Scientist: An isoleucine on a loop of HI_0719, a RutC family protein from Haemophilus influenzae, sits among acidic side chains of this antibody Fv.

The target is: MMTQIIHTEKAPAAIGPYVQAVDLGNLVLTSGQIPVNPATGEVPADIVAQARQSLENVKAIIEKAGLTAADIVKTTVFVKDLNDFAAVNAEYERFFKENNHPNFPARSCVEVARLPKDVGLEIEAIAVRK

The starting design is: VH: QVQLVQSGAEVKKPGSSVKVSCKASGGTFSNLAIHWVRQAPGQGLEWMGEIDTFLGGTDYNQRFKGRVTITADESTSTAYMELSSLRSEDTAVYYCARYVIIDGEIGSVIWGQGTLVTVSS VL: DIVMTQTPLSLSVTPGQPASISCRSSQSAEELGVTVDIHWYLQKPGQSPQLLIYEESKRASGVPDRFSGSGSGTDFTLKISRVEAEDVGVYYCMQSSPGLRTFGQGTKLEIK

In silico complex, binder last:
Amino acid sequence: MMTQIIHTEKAPAAIGPYVQAVDLGNLVLTSGQIPVNPATGEVPADIVAQARQSLENVKAIIEKAGLTAADIVKTTVFVKDLNDFAAVNAEYERFFKENNHPNFPARSCVEVARLPKDVGLEIEAIAVRK
Amino acid sequence: QVQLVQSGAEVKKPGSSVKVSCKASGGTFSNLAIHWVRQAPGQGLEWMGEIDTFLGGTDYNQRFKGRVTITADESTSTAYMELSSLRSEDTAVYYCARYVIIDGEIGSVIWGQGTLVTVSS
Amino acid sequence: DIVMTQTPLSLSVTPGQPASISCRSSQSAEELGVTVDIHWYLQKPGQSPQLLIYEESKRASGVPDRFSGSGSGTDFTLKISRVEAEDVGVYYCMQSSPGLRTFGQGTKLEIK
């Protein structure tokens, strides 16, 4: 079993004292992904667009580890305002359906006092290599 | 179309410092990463470090750690590289650069025009 | 730390003939415990470098299909199937890993 640090240019760069993901062999754990668009550097204003962007950033990192979004087994969704839950949940469901996820991941969703750069949400994930 | 425009050439004495600027224009400041690379006359390319202009983190090539400081000013869309305790070996053209990402793939790299720093006694 | 070693350091090629440049890393991704991507740049005389190949084998935008990249582990290769006059310059391989980029020493390509 080897631990490998995952890095891809296809998600926002992890610059400083953290990495985009750690691959433990059978498990891949991602850093929380804020909704920065890696092509433009912009954060969408709309919370639904932010949810999509964070999920796409997670997906890019998981794919660099040789897995797919269908291999994600756990997510943690951090939101600034839990009143957005229904809207975030609808986009989350659409994302995993589009990626042929068999059962949806286990999930925690919690409201937080602040997120980096005052974004509306952040998502982290755990994936399994079978 | 984003362009990276660097400050002009400088002549410096050994032991001093230099601060080279790199201004993004023609679009949103990247808010992703700006890299610094140098090239001594007749020599190859050498990566110096990078900065995340959105979150403010930096990484440095350990060969330069302690002498190089990379910063960014979001209000002016400008990144800076400061190299201290200059030696004659630091004579080089200094470039800033960033990736261009298209549909999740690296499409190209944008380079600044280069800044010649000459260190002479 | 990773050292990227290019061979040859210079090439003189008759137009229309193939060229091949090798790049060897001192350590593999497995030895380092990080993912490693290999990119190739061309620096034409008097110009800034330009990206040719990224992630070992993918061509950057606008790069002709006579350029191809391959390799895995510690050994990587750039091939030009038929060299043209505009291909003159210095070719660099570069490894990219978390928090570090390392260039090879360069290979000068000239037309004979």

Colleague: That is I15. Structures and outcomes here are all computed, with nothing measured in a lab. HC and LC mark the antibody's heavy and light chains, unprefixed residues are the target's, and numbering runs sequentially along each chain.

Scientist: How would you categorise HC L32Q with LC V34Q?

Colleague: Affinity-neutral, as predicted. HC 32 trades contact with G41 for a hydrogen bond to the T40 backbone, while LC 34 keeps Q4 and I5.

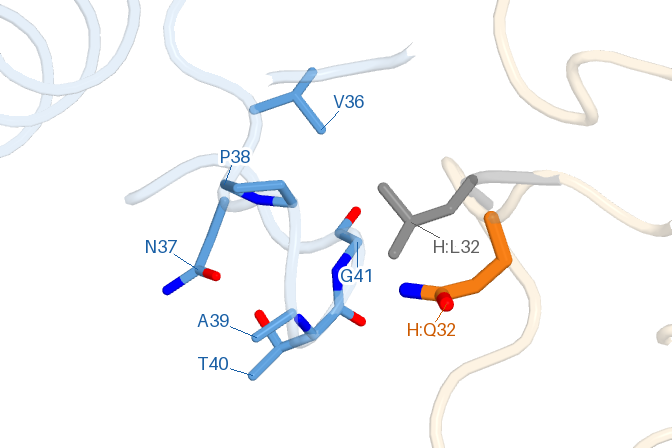
HC L32Q near T40 and G41, with the old side chain gray, the new orange and target residues blue. In every panel, a dashed line is a polar contact in that particular model; the text goes by what most predictions agree on, which may be fewer bonds.

Scientist: Is HC E50Y with LC G33S a gain or a loss?

Colleague: A predicted wash. HC 50 still rests against I15, and LC 33 keeps its backbone hydrogen bond with I5.

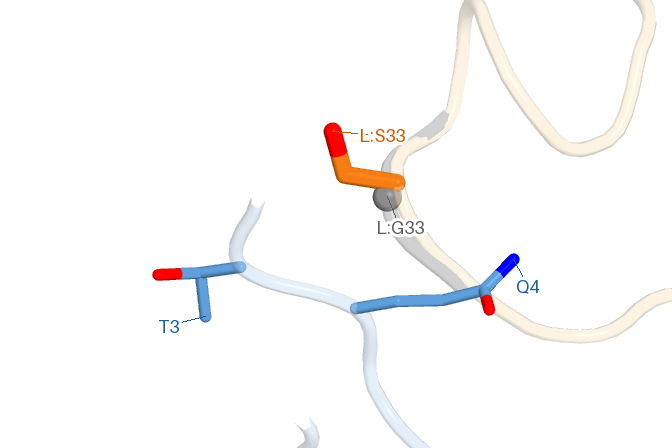
LC G33S beside target T3 and Q4.

Scientist: What do HC L32Y and HC L55F do together?

Colleague: Predicted binding weakens. The leucines touch G41, and I34 and K117, respectively, but the mutant cannot be placed reliably, so its contacts offer no explanation.

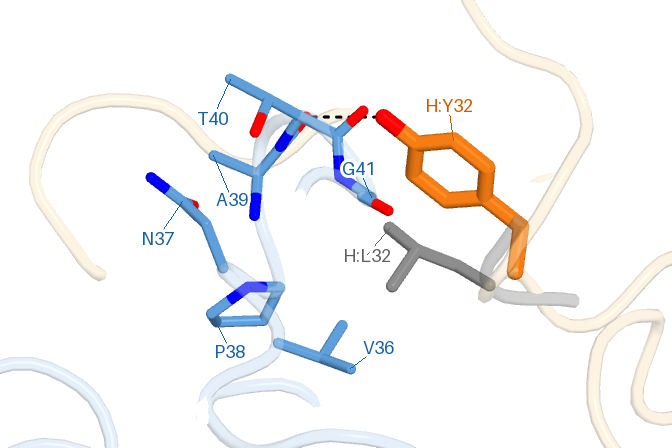
HC L32Y beside target V36 through G41.

Scientist: Briefly, HC F54I and binding?

Colleague: No predicted effect. Phenylalanine in CDR-H2 meets I34, V36, V43 and K117, whereas isoleucine keeps only K117. The contacts don't explain this tolerance.

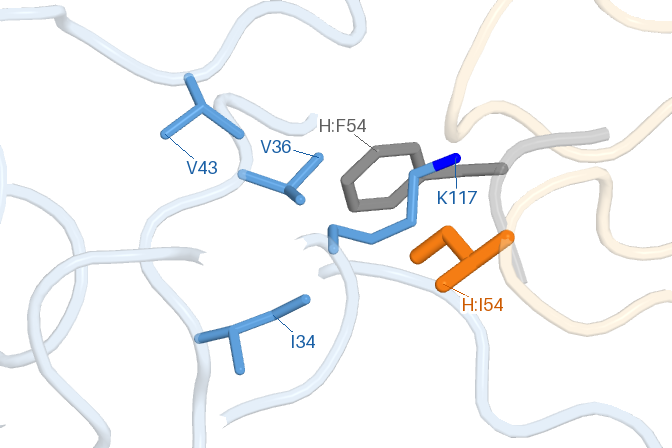
HC F54I with target I34, V36, V43 and K117.

Scientist: Is the HC F54I, HC Y99L mutant a poorer binder than the incumbent?

Colleague: No, it is modelled as equivalent, so the starting design stays. HC I54 reaches V36 and K117, and HC L99 lies against E9 as tyrosine does.

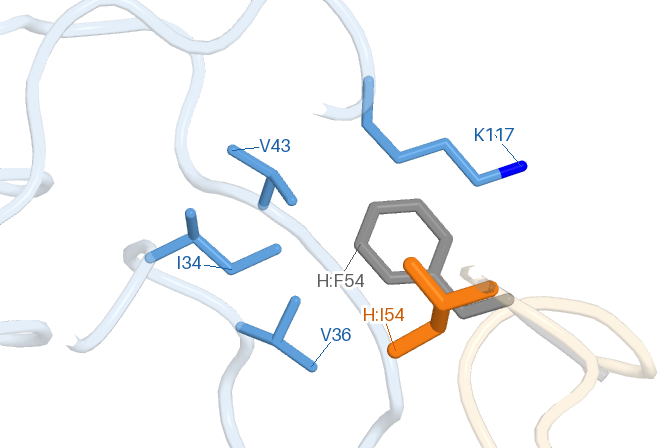
HC F54I amid target I34, V36, V43 and K117.

Scientist: How would you categorise HC T28K with LC G33I?

Colleague: Affinity-enhancing in the prediction, making a new incumbent. In CDR-H1, lysine replaces a hydrogen bond to E42 with a salt bridge. In CDR-L1, isoleucine preserves the backbone bond with I5. Charge pairing or added hydrophobic surface could help, but neither edit is isolated.

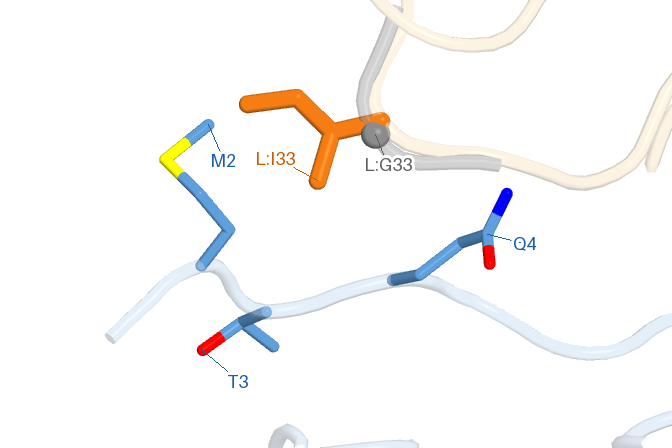
LC G33I beside target M2, T3 and Q4.

Scientist: Is LC T35H a gain or a loss?

Colleague: A slight predicted gain, carried forward. Histidine retains the I5 backbone bond and K64 contact, but gives up I6 and a hydrogen bond to the H7 backbone. Those losses leave the gain unexplained.

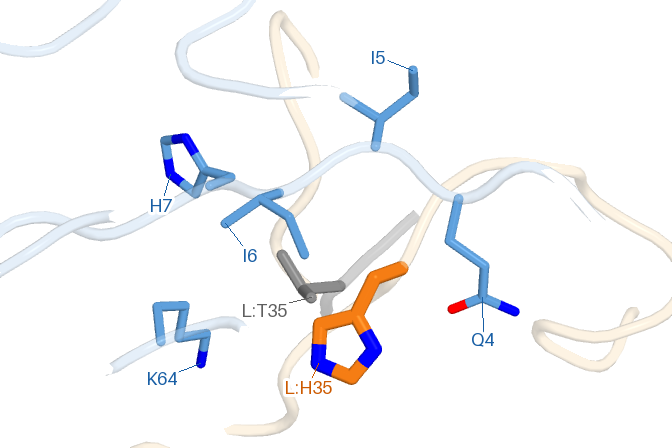
LC T35H with target Q4 through H7 and K64.

Scientist: What follows from HC S30M, HC T58F and HC Y99H?

Colleague: Predicted binding is essentially unchanged. HC H99 adds a hydrogen bond to E9, HC M30 finds no lasting partner, and HC 58 still only grazes I15 and G16. The E42 salt bridge disappears, perhaps offsetting any benefit.

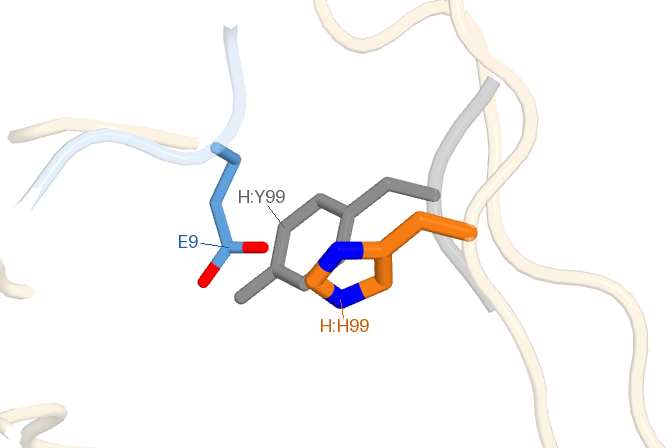
HC Y99H beside target E9.

Scientist: Briefly, LC V34Q plus LC H35T?

Colleague: They impair predicted binding. Glutamine keeps I5, and threonine recovers I6 and H7. The cost may lie elsewhere, since HC K28 loses its salt bridge, HC D59 its bond to G16, and HC I106 its E9 contact.

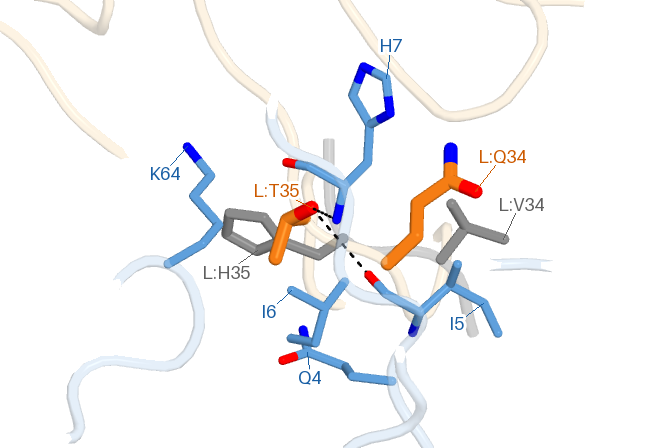
LC H35T and LC V34Q near target I5, I6 and K64.

Scientist: Is HC A33P with LC V34Q and LC H35T poorer than the incumbent?

Colleague: No, it is predicted to bind slightly better, and all three edits are kept. Proline settles against I15, which alanine only brushes. The LC pair makes much the same contacts as in the previous mutant, and the E42 salt bridge again goes. Proline alone separates these mutants, so it earns the credit, plausibly by covering hydrophobic I15 or stiffening CDR-H1.

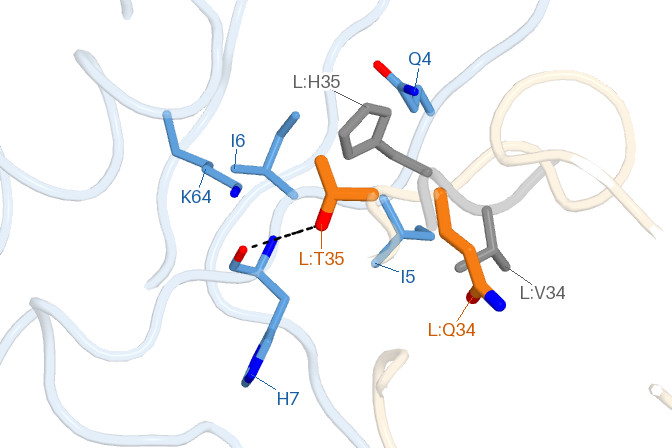
LC H35T and LC V34Q near target I5, H7 and K64.

Scientist: How would you categorise HC S30R?

Colleague: Affinity-reducing, by prediction. Serine skims T40, and arginine merely skims T40 through E42 without pairing its charge. Neighbouring HC N31 loses its hold on G41, suggesting that the bulk unsettles the loop.

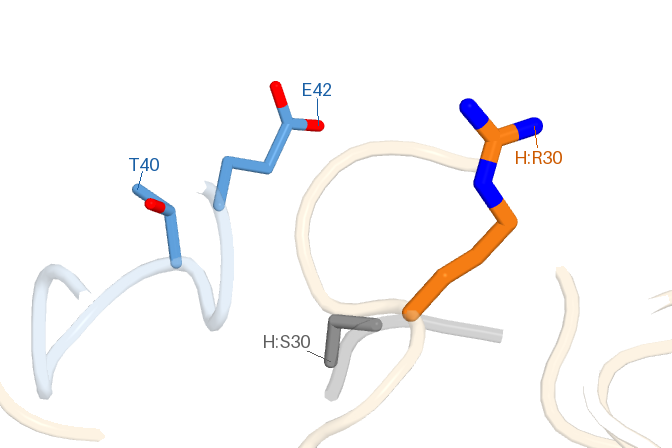
HC S30R near target T40 and E42.

Scientist: Is HC F54I a gain or a loss on this incumbent?

Colleague: A predicted loss. Isoleucine touches I34 and K117 but gives up V36, V43 and the backbone bond to K117. The ring probably covers this hydrophobic patch better, although the earlier neutral results imply that its value depends on the surrounding design.

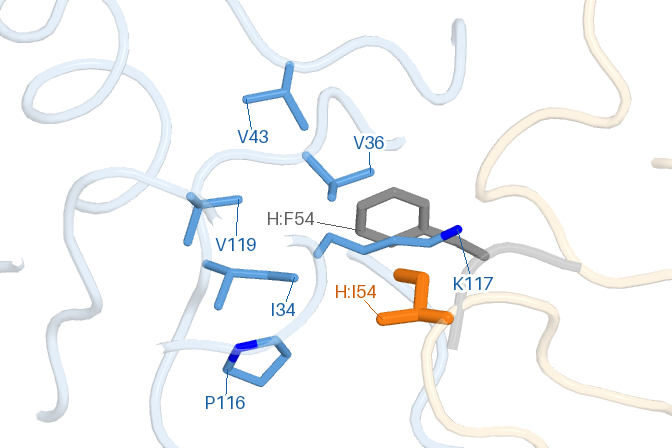
HC F54I among target I34, V36, V43 and K117.

Scientist: What consequence do HC F29S and LC A29E have?

Colleague: Predicted binding strengthens, and both join the incumbent. HC F29 has no stable partner, whereas serine hydrogen-bonds to the T40 backbone and touches E42. LC E29 turns a glancing contact with Q4 into a hydrogen bond. Either new polar group could be responsible.

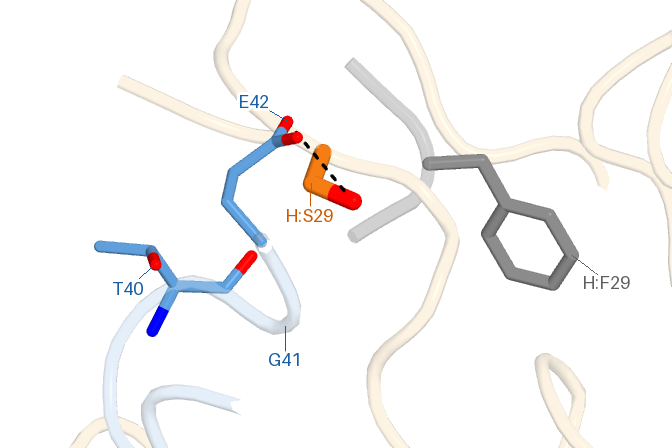
HC F29S near target T40 through E42, with the old binder overlaid on the new pose.

Scientist: Briefly, HC E105D and binding?

Colleague: No computed effect, so glutamate stays. Either acid in CDR-H3 forms the salt bridge with K10, suggesting that length matters little here.

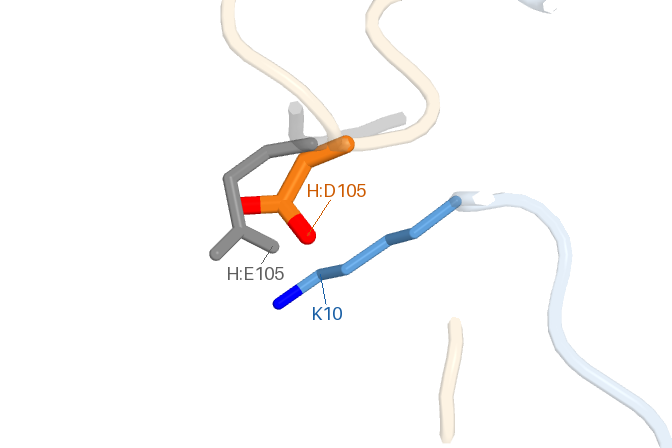
HC E105D beside target K10.

Scientist: Is HC L32Q with HC V109A poorer than the incumbent?

Colleague: Yes, a poorer predicted binder. Leucine lies across A39, T40 and G41, and glutamine exchanges that for a hydrogen bond to the P38 backbone. HC N31 also loses G41. HC 109 has no consistent target contact either way, but could act indirectly. Since HC L32Q is tolerated in an earlier mutant, it cannot be blamed alone.

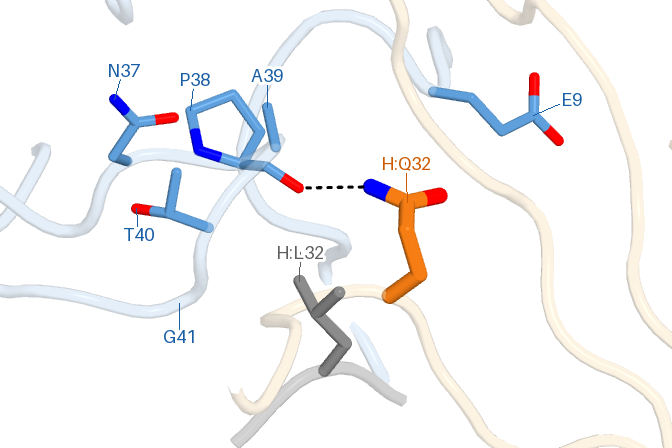
HC L32Q beside target N37 through G41.

Scientist: Which design comes out best overall?

Colleague: The one carrying HC T28K, HC F29S, HC A33P, LC A29E, LC G33I and LC V34Q. It is predicted to bind far better than the start, with moderate confidence in its interface.

Its sequence is: VH: QVQLVQSGAEVKKPGSSVKVSCKASGGKSSNLPIHWVRQAPGQGLEWMGEIDTFLGGTDYNQRFKGRVTITADESTSTAYMELSSLRSEDTAVYYCARYVIIDGEIGSVIWGQGTLVTVSS VL: DIVMTQTPLSLSVTPGQPASISCRSSQSEEELIQTVDIHWYLQKPGQSPQLLIYEESKRASGVPDRFSGSGSGTDFTLKISRVEAEDVGVYYCMQSSPGLRTFGQGTKLEIK

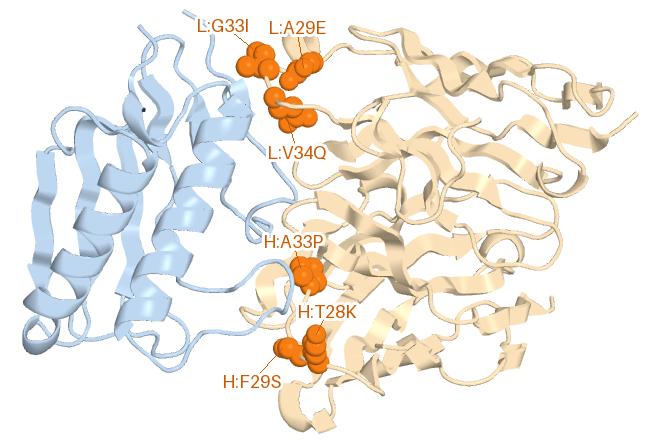
The final complex, with the target pale blue, the binder pale orange and changed side chains as orange spheres.

Scientist: So what does this target want from a binder?

Colleague: The predictions favor hydrophobic cover from HC P33 on I15, HC L32 along A39 through G41, and HC F54 and HC L55 around I34 and K117. They also favor hydrogen-bonding side chains at HC 29 and LC 29, judged only as a pair, facing T40 and Q4.

The backbones of LC I33 and LC T35 pair with I5. Complementary charges complete the modelled interface: acids at HC 105, HC 74 and LC 37 meet K10, K117 and K64, while LC R101 meets E9. The E42 salt bridge looks dispensable, since the best design lacks it.

The predictions discourage arginine at HC 30, aromatics at HC 32 and HC 55 together, isoleucine at HC 54 in the refined interface, and edits that pull HC N31 away from G41.